User: The target is a bacterial protein annotated as a predicted aconitase subunit 2. Where does this minibinder sit on it?

Target: MVELTCTYVIAPREPMRVELLFSHDPISFFGGVNAADGRVLDYRHGNYQHSMTDKAFAFPFGKGSSGAGLVLMEMERLKTAPAAIINIRTDPVILTGPLISKHFHDQLLPVINLSPEDYAGLEGKKVVELFPTGNTLRAFNQV

Starting binder: SEEREDLLRVFAIFFAKFGITLESMKKNPEIAREGFVKYIDEVLREANEEDDRTIANPLRVLTDAFKEVFQ

This is the structural model for those sequences.
């Protein structure tokens, strides 16, 4: 187990423990993700064909697509969205989906930021534990 | 309302790259309509470039939300 410093941009309402899908590569939700099954579609991405559905999806940053928030909105409707997003920085466009869902459906998609150094500490981890308060998360080598 | 103000903030995020601010939209709703057209054009261009139809439904939902706020 490792404890990492983080910022909860959108905190979970209660402690949660979820499988981690960790990436070295940035992602474009627009064109790079199959919203129907949560699968990464970019063959150059280290998680190509892996599904982010119901996992903590970690990627360093987005590729700047204007439609990224819309894809997340659709994934939330289809129940294929990740359970949480973890990155070094979150483009405001990506946050629009979670923000709309929070206000219209009282649904929460946690969004967590880490420094580059703490983000690297997620490599090889299988599970994360996220908290409603504070500035730390926990990462585990095993389920 | 609080819900209307939250939607204004969401649209301000979408339109920021066009130099449109929350305050400018409040002062002149036509600026918001101009921003929305630009945003739609950009997203549709990206959808064609990526051959990605995923945004059709959420784009319709967003369009309806925009009409409620600015019409």
């Amino acid at each position: 187990m490792v404890e990492l410093t983080c910022t909860y941009v959108i905190a979970p309402r209660e402690p949660m423990r979820v499988e981690l899908l960790f990436s070295h590569d940035p992602i474009s939700f627009f064109g790079g993700v199959n919203a129907a099954d949560g699968r990464v579609l970019d063959y150059r991405h280290g998680n190509y064909q892996h599904s982010m559905t119901d996992k903590a999806f970690a990627f360093p940053f987005g590729k700047g697509s204007s439609g990224a928030g819309l894809v997340l909105m659709e994934m939330e409707r289809l129940k294929t969205a990740p359970a949480a997003i973890i990155n070094i920085r979150t483009d405001p466009v990506i946050l629009t989906g979670p923000l709309i869902s929070k206000h219209f459906h009282d649904q929460l998609l946690p969004v967590i930021n880490l420094s580059p150094e703490d983000y690297a500490g997620l490599e090889g981890k299988k599970v994360v534990e996220l908290f409603p308060t504070g500035n730390t998360l926990r990462a585990f080598n095993q389920v | 309302s609080e819900e209307r103000e939250d939607l204004l903030r969401v649209f301000a995020i979408f339109f920021a790259k066009f130099g449109i601010t929350l305050e400018s939209m409040k002062k002149n709703p036509e600026i918001a309509r101009e921003g929305f057209v630009k945003y739609i054009d950009e997203v549709l261009r990206e959808a064609n470039e990526e051959d990605d139809r995923t945004i059709a439904n959420p784009l319709r939902v967003l369009t309806d939300a925009f009409k409620e706020v600015f019409q």

Advisor: It covers a largely hydrophobic helical surface that includes target Leu70, Met73, Thr96, Ile100 and Phe104, and reaches the loops bearing target Phe30 and Ser66. All structures and binding effects here are computed, not measured. Each mutant is compared with the template, the best design so far.

User: What does D51Q do?

Advisor: It is predicted to be tolerated, with no real gain. Neither Asp nor Gln at this spot in binder helix 4 keeps a lasting contact with the target, and the starting design remains the template.

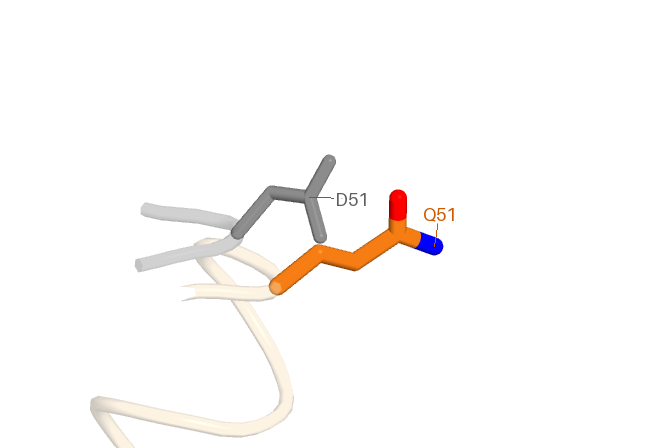
D51Q, with the old side chain gray and the new one orange; target residues, blue in other close-ups, are too distant to appear. Each close-up shows one of several predicted models, with close polar atoms joined by dashes; the text goes by what most predictions agree on, which may be fewer bonds.

User: And P58Y?

Advisor: This mutation is predicted to be severely damaging. Binder Pro58, in helix 4, nestles against target Leu70, Met73 and Glu74. The mutant cannot be placed reliably, so its contacts are unknown, but a tyrosine ring probably needs more room than is available.

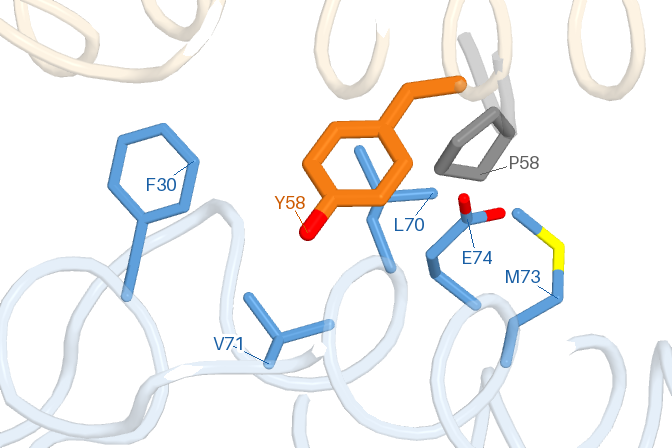
P58Y with target Phe30, Leu70, Val71, Met73 and Glu74.

User: How about E46F?

Advisor: Predicted binding is essentially unchanged. Glu46, in binder helix 3, hydrogen-bonds to target Ser65 and the backbone of Ser66 and Gly67, whereas Phe only grazes target Phe30. Those bonds seem dispensable, perhaps because water competes for them.

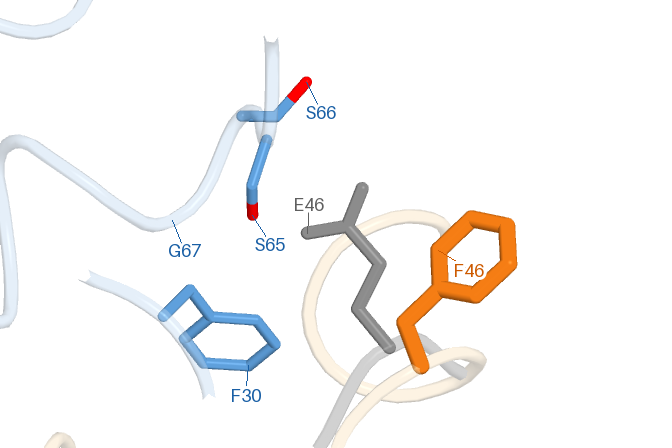
E46F with target Phe30, Ser65, Ser66 and Gly67.

User: What happens with D6H?

Advisor: It is predicted to be harmless. His6, in binder helix 1, rests against target His103, where Asp had no stable partner. Binder Glu46 and Glu50 lose contacts elsewhere, and no net benefit emerges.

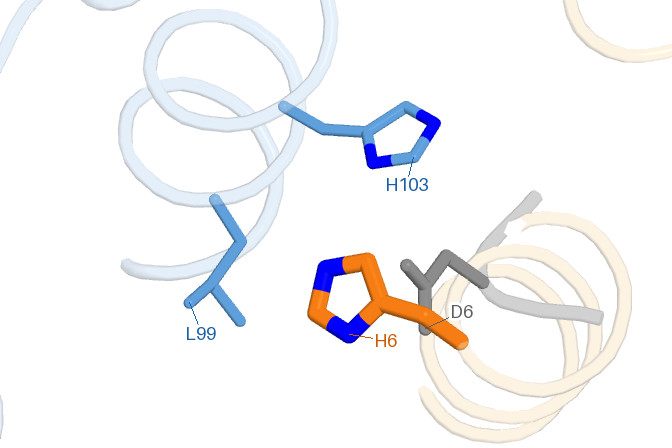
D6H with target Leu99 and His103.

User: And D6S, at the same position?

Advisor: The model finds it about as likely to bind as the template. Like Asp, Ser makes no persistent contact, so binder position 6 appears permissive in this background.

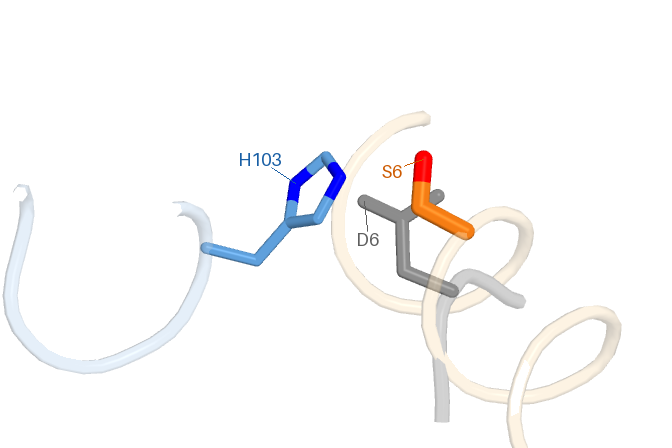
D6S beside target His103.

User: What about E42T?

Advisor: This is predicted to be tolerated. Glu42, in binder helix 3, hydrogen-bonds to target Ser66, which the shorter Thr hardly reaches. That bond apparently contributes little.

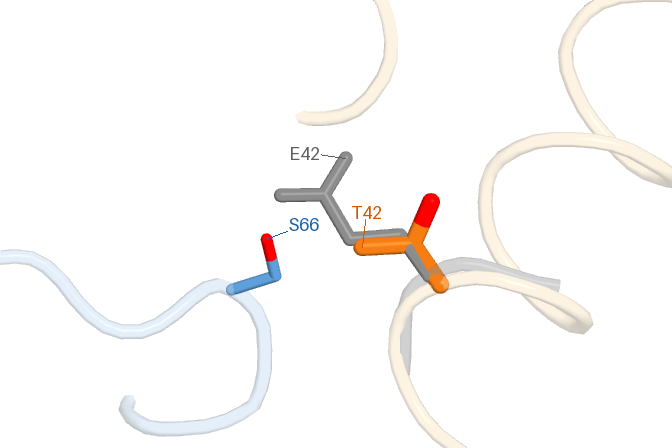
E42T beside target Ser66.

User: How does K17Q fare?

Advisor: It makes little predicted difference. Gln in this binder loop preserves the hydrogen bond that Lys makes to target Ser66, suggesting the positive charge is unnecessary.

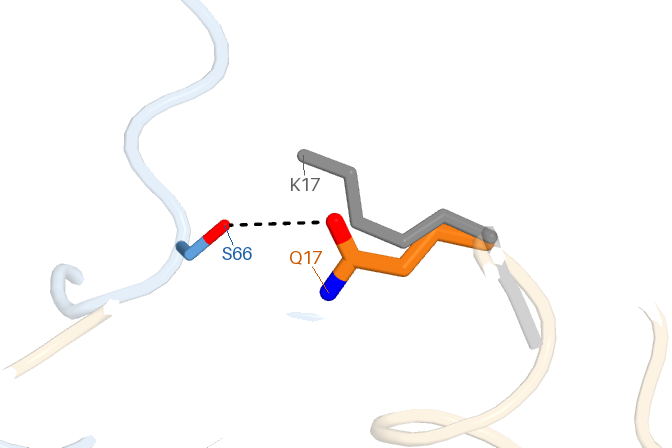
K17Q beside target Ser66.

User: What does P58S do?

Advisor: It is predicted to be harmless, though no improvement. Binder Ser58 still lies against target Leu70 and Met73, and adds hydrogen bonds to the backbone of target Leu70 and Glu74. Taken with the Tyr mutant, this suggests that small size matters more than the proline ring.

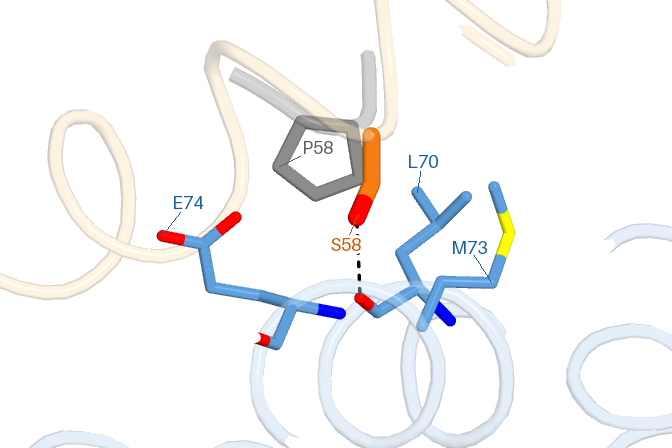
P58S with target Leu70, Met73 and Glu74.

User: And E50S?

Advisor: The prediction is neutral, so the starting design is still the template. Glu50, early in binder helix 4, leans on target Gly31, while Ser merely brushes target Phe30. Little seems to depend on either contact.

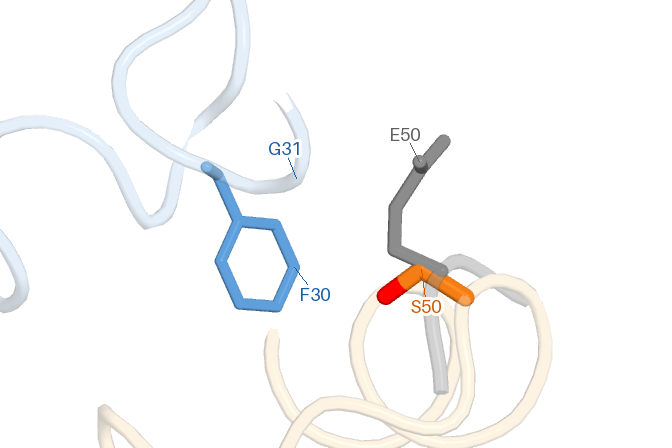
E50S with target Phe30 and Gly31.

User: What about E3R + D52L?

Advisor: The pair is predicted to be advantageous and becomes the template. In binder helix 1, Glu3 has no regular partner, but the longer Arg lies along target His103 and Phe104 and hydrogen-bonds to the His103 backbone. Nearby, binder Glu2 and Asp6 gain salt bridges to target Lys102. In binder helix 4, Leu52 gives up the contact Asp made with target Phe30, which binder Asp51 now touches. The helix 1 contacts are a plausible cause, but this mutant cannot separate the two mutations.

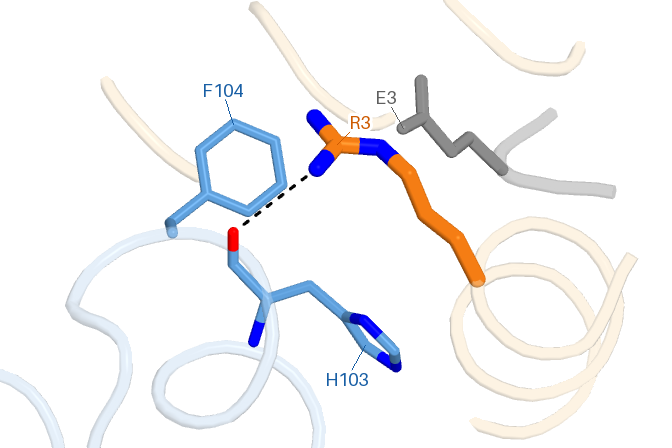
E3R with target His103 and Phe104.

User: How does A47F compare?

Advisor: It is predicted to be tolerated, and is not kept. Ala47, in a binder loop, touches target Phe30, but the larger Phe finds no lasting partner. Binder Tyr39, Glu42 and Val43 also stop packing against target Ser66, at no evident cost.

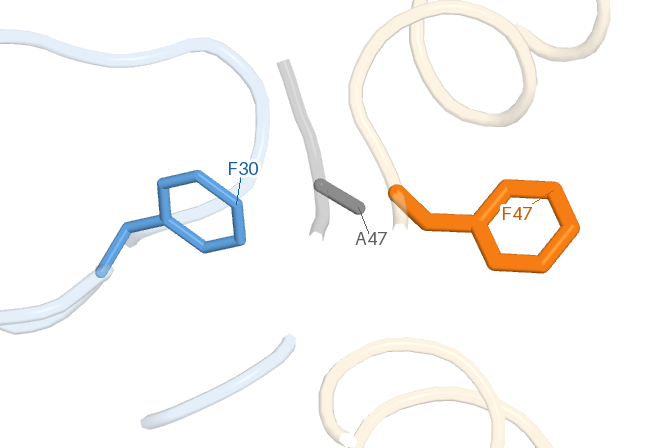
A47F beside target Phe30.

User: And L62K?

Advisor: By the model, this mutant is far less likely to bind. Leu62, in binder helix 4, only skims target Leu70 and Ile100, while Lys presses against both. That probably buries a charge among hydrophobic side chains, with nothing to repay the loss of its surrounding water.

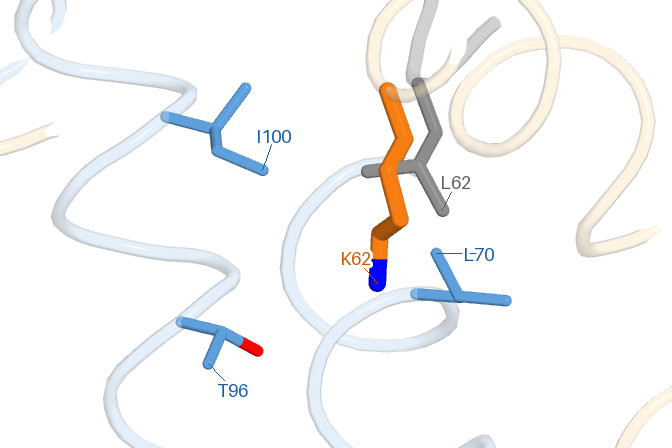
L62K with target Leu70, Thr96 and Ile100.

User: What happens with E42F + E68D?

Advisor: Together they are predicted to be harmful. Binder Phe42 still touches target Ser66 but cannot make the hydrogen bond, and Asp68, in binder helix 4, loses Glu's faint contact with target Phe104. Binder Arg3 also loses its bond to the target His103 backbone, and binder Val43 comes off target Ser66 and Leu70. Since E42T is tolerated earlier, the missing bond at position 42 is unlikely to be the whole explanation, and neither mutation can be blamed alone.

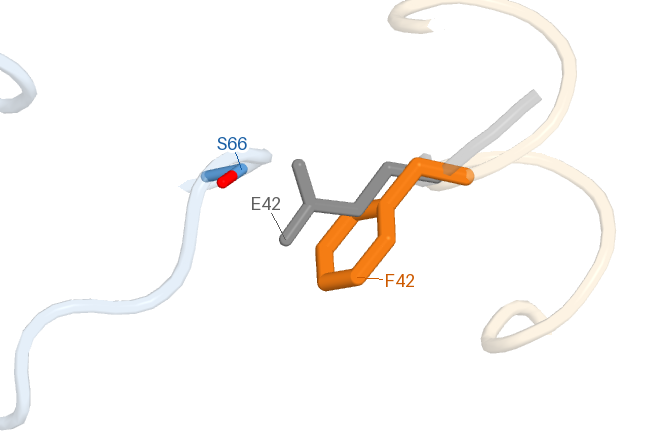
E42F beside target Ser66.

User: What does K17P do?

Advisor: It is predicted to be helpful and joins the template. Binder Pro17 gives up the hydrogen bond to target Ser66 with nothing in its place, and binder Ala47 leaves target Phe30, so the contacts do not explain the gain. Proline may stiffen the loop in a useful shape, which the flexible Lys and Gln would not.

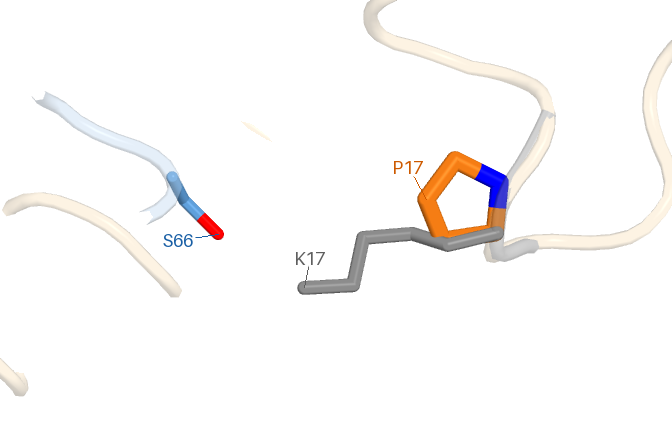
K17P beside target Ser66.

User: How about R3Q?

Advisor: The mutation is predicted to be damaging, so Arg stays. Binder Gln3 still touches target His103, but loses the backbone hydrogen bond and the contact with target Phe104. Binder Asp6 lets go of His103, and binder Leu7 shifts from Phe104 to His103. A new bond from binder Glu68 to that histidine evidently does not compensate. Arginine's reach may help seat this end of helix 1.

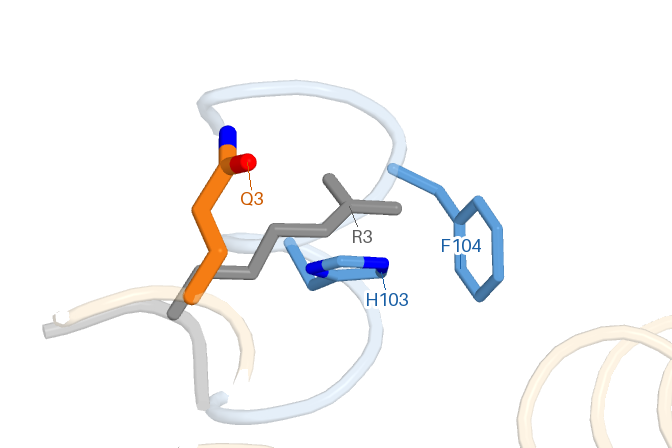
R3Q with target His103 and Phe104.

User: And D51W?

Advisor: The model makes this mutant less likely to bind. Binder Asp51 touches target Phe30, whereas Trp spreads across target Phe30, Gly31 and Val71, and binder Thr54 loses its hold on Val71. The bulky ring may crowd its neighbors more than it adds useful packing.

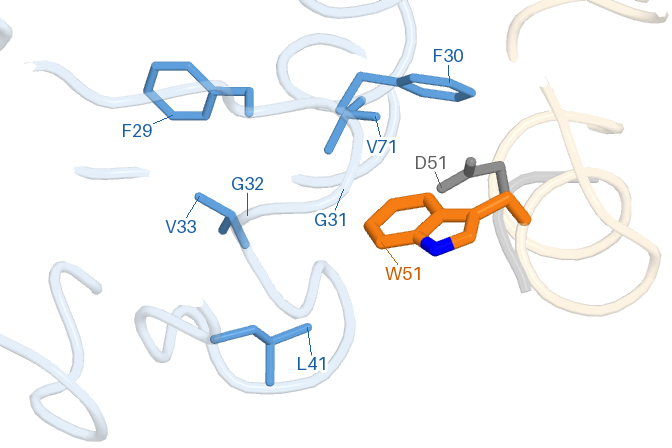
D51W with nearby target residues, including Phe30, Gly31 and Val71.

User: What does D51Q do on the current template?

Advisor: Here it is predicted to be advantageous, and it is carried forward. Gln touches target Phe30 as Asp does, and binder Thr54 again loses target Val71, so that loss alone cannot explain the Trp result. A neutral, moderately sized side chain may suit the aromatic surface better than a charged one. In the starting design, position 51 has no stable target contact, which could be why the same mutation makes no difference there.

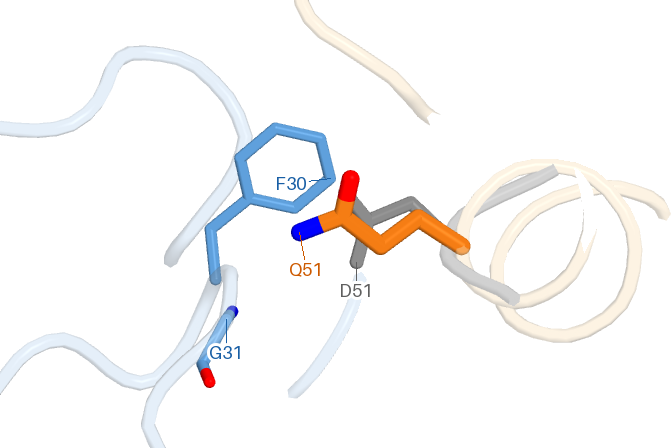
D51Q with target Phe30 and Gly31.

User: What about F14L?

Advisor: This mutant is more likely to bind, by the model, and becomes the template. Both Phe and Leu at this position in binder helix 1 rest on target Thr96, while binder Arg3 loses its contact with target Phe104. The contacts offer no clear reason, though the smaller Leu may fit more comfortably.

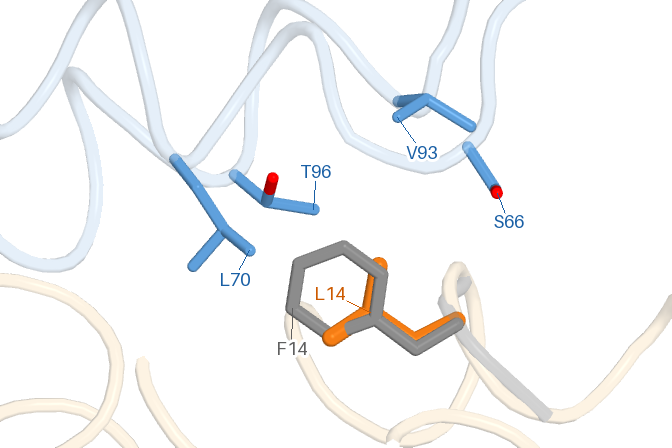
F14L with target Ser66, Leu70, Val93 and Thr96.

User: Which design comes out best overall?

Advisor: The one carrying E3R + F14L + K17P + D51Q + D52L. It is predicted to be far more likely to bind than the start, and its interface is modelled with confidence.

Its sequence is: SERREDLLRVFAILFAPFGITLESMKKNPEIAREGFVKYIDEVLREANEEQLRTIANPLRVLTDAFKEVFQ

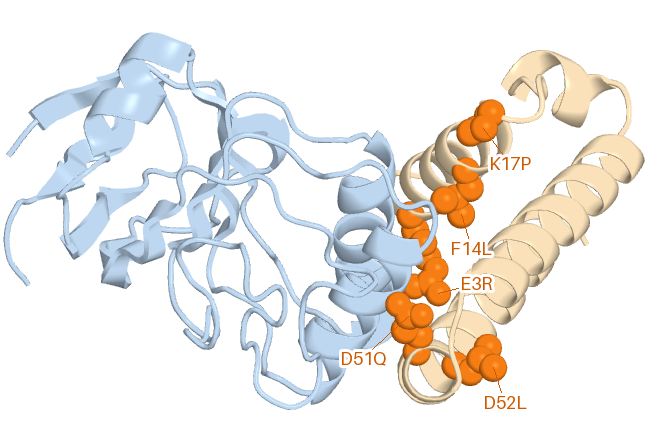
The whole final complex, with the target pale blue, the binder pale orange and the side chains that differ from the start as orange spheres.

User: So what does this target want from a binder?

Advisor: The predictions favor a hydrophobic center with polar contacts at its edge. In binder helix 1, Leu7, Val10, Ile13 and Leu14 cover the target helix from Pro92 to Phe104, with Leu preferred to Phe at 14. Binder Arg3, preferred to Gln, bonds to the target His103 backbone, while binder Glu2 and Asp6 pair with target Lys102.

In binder helix 4, Ile55, Pro58, Leu59 and Val61 cover target Leu70 and Met73. The model favors a small residue, Pro or Ser, at binder position 58, nonpolar Leu at 62, and Gln at 51 once that position meets target Phe30. It also favors Pro in the binder loop at 17, while the hydrogen bonds from binder positions 17, 42 and 46 to the target's Ser66 loop each appear expendable.

The predictions argue most strongly against a large ring at binder position 58 and Lys at 62, and also against Trp at 51 and E42F + E68D. Extra contacts seem to help only when the side chain's size and polarity suit the surface it meets.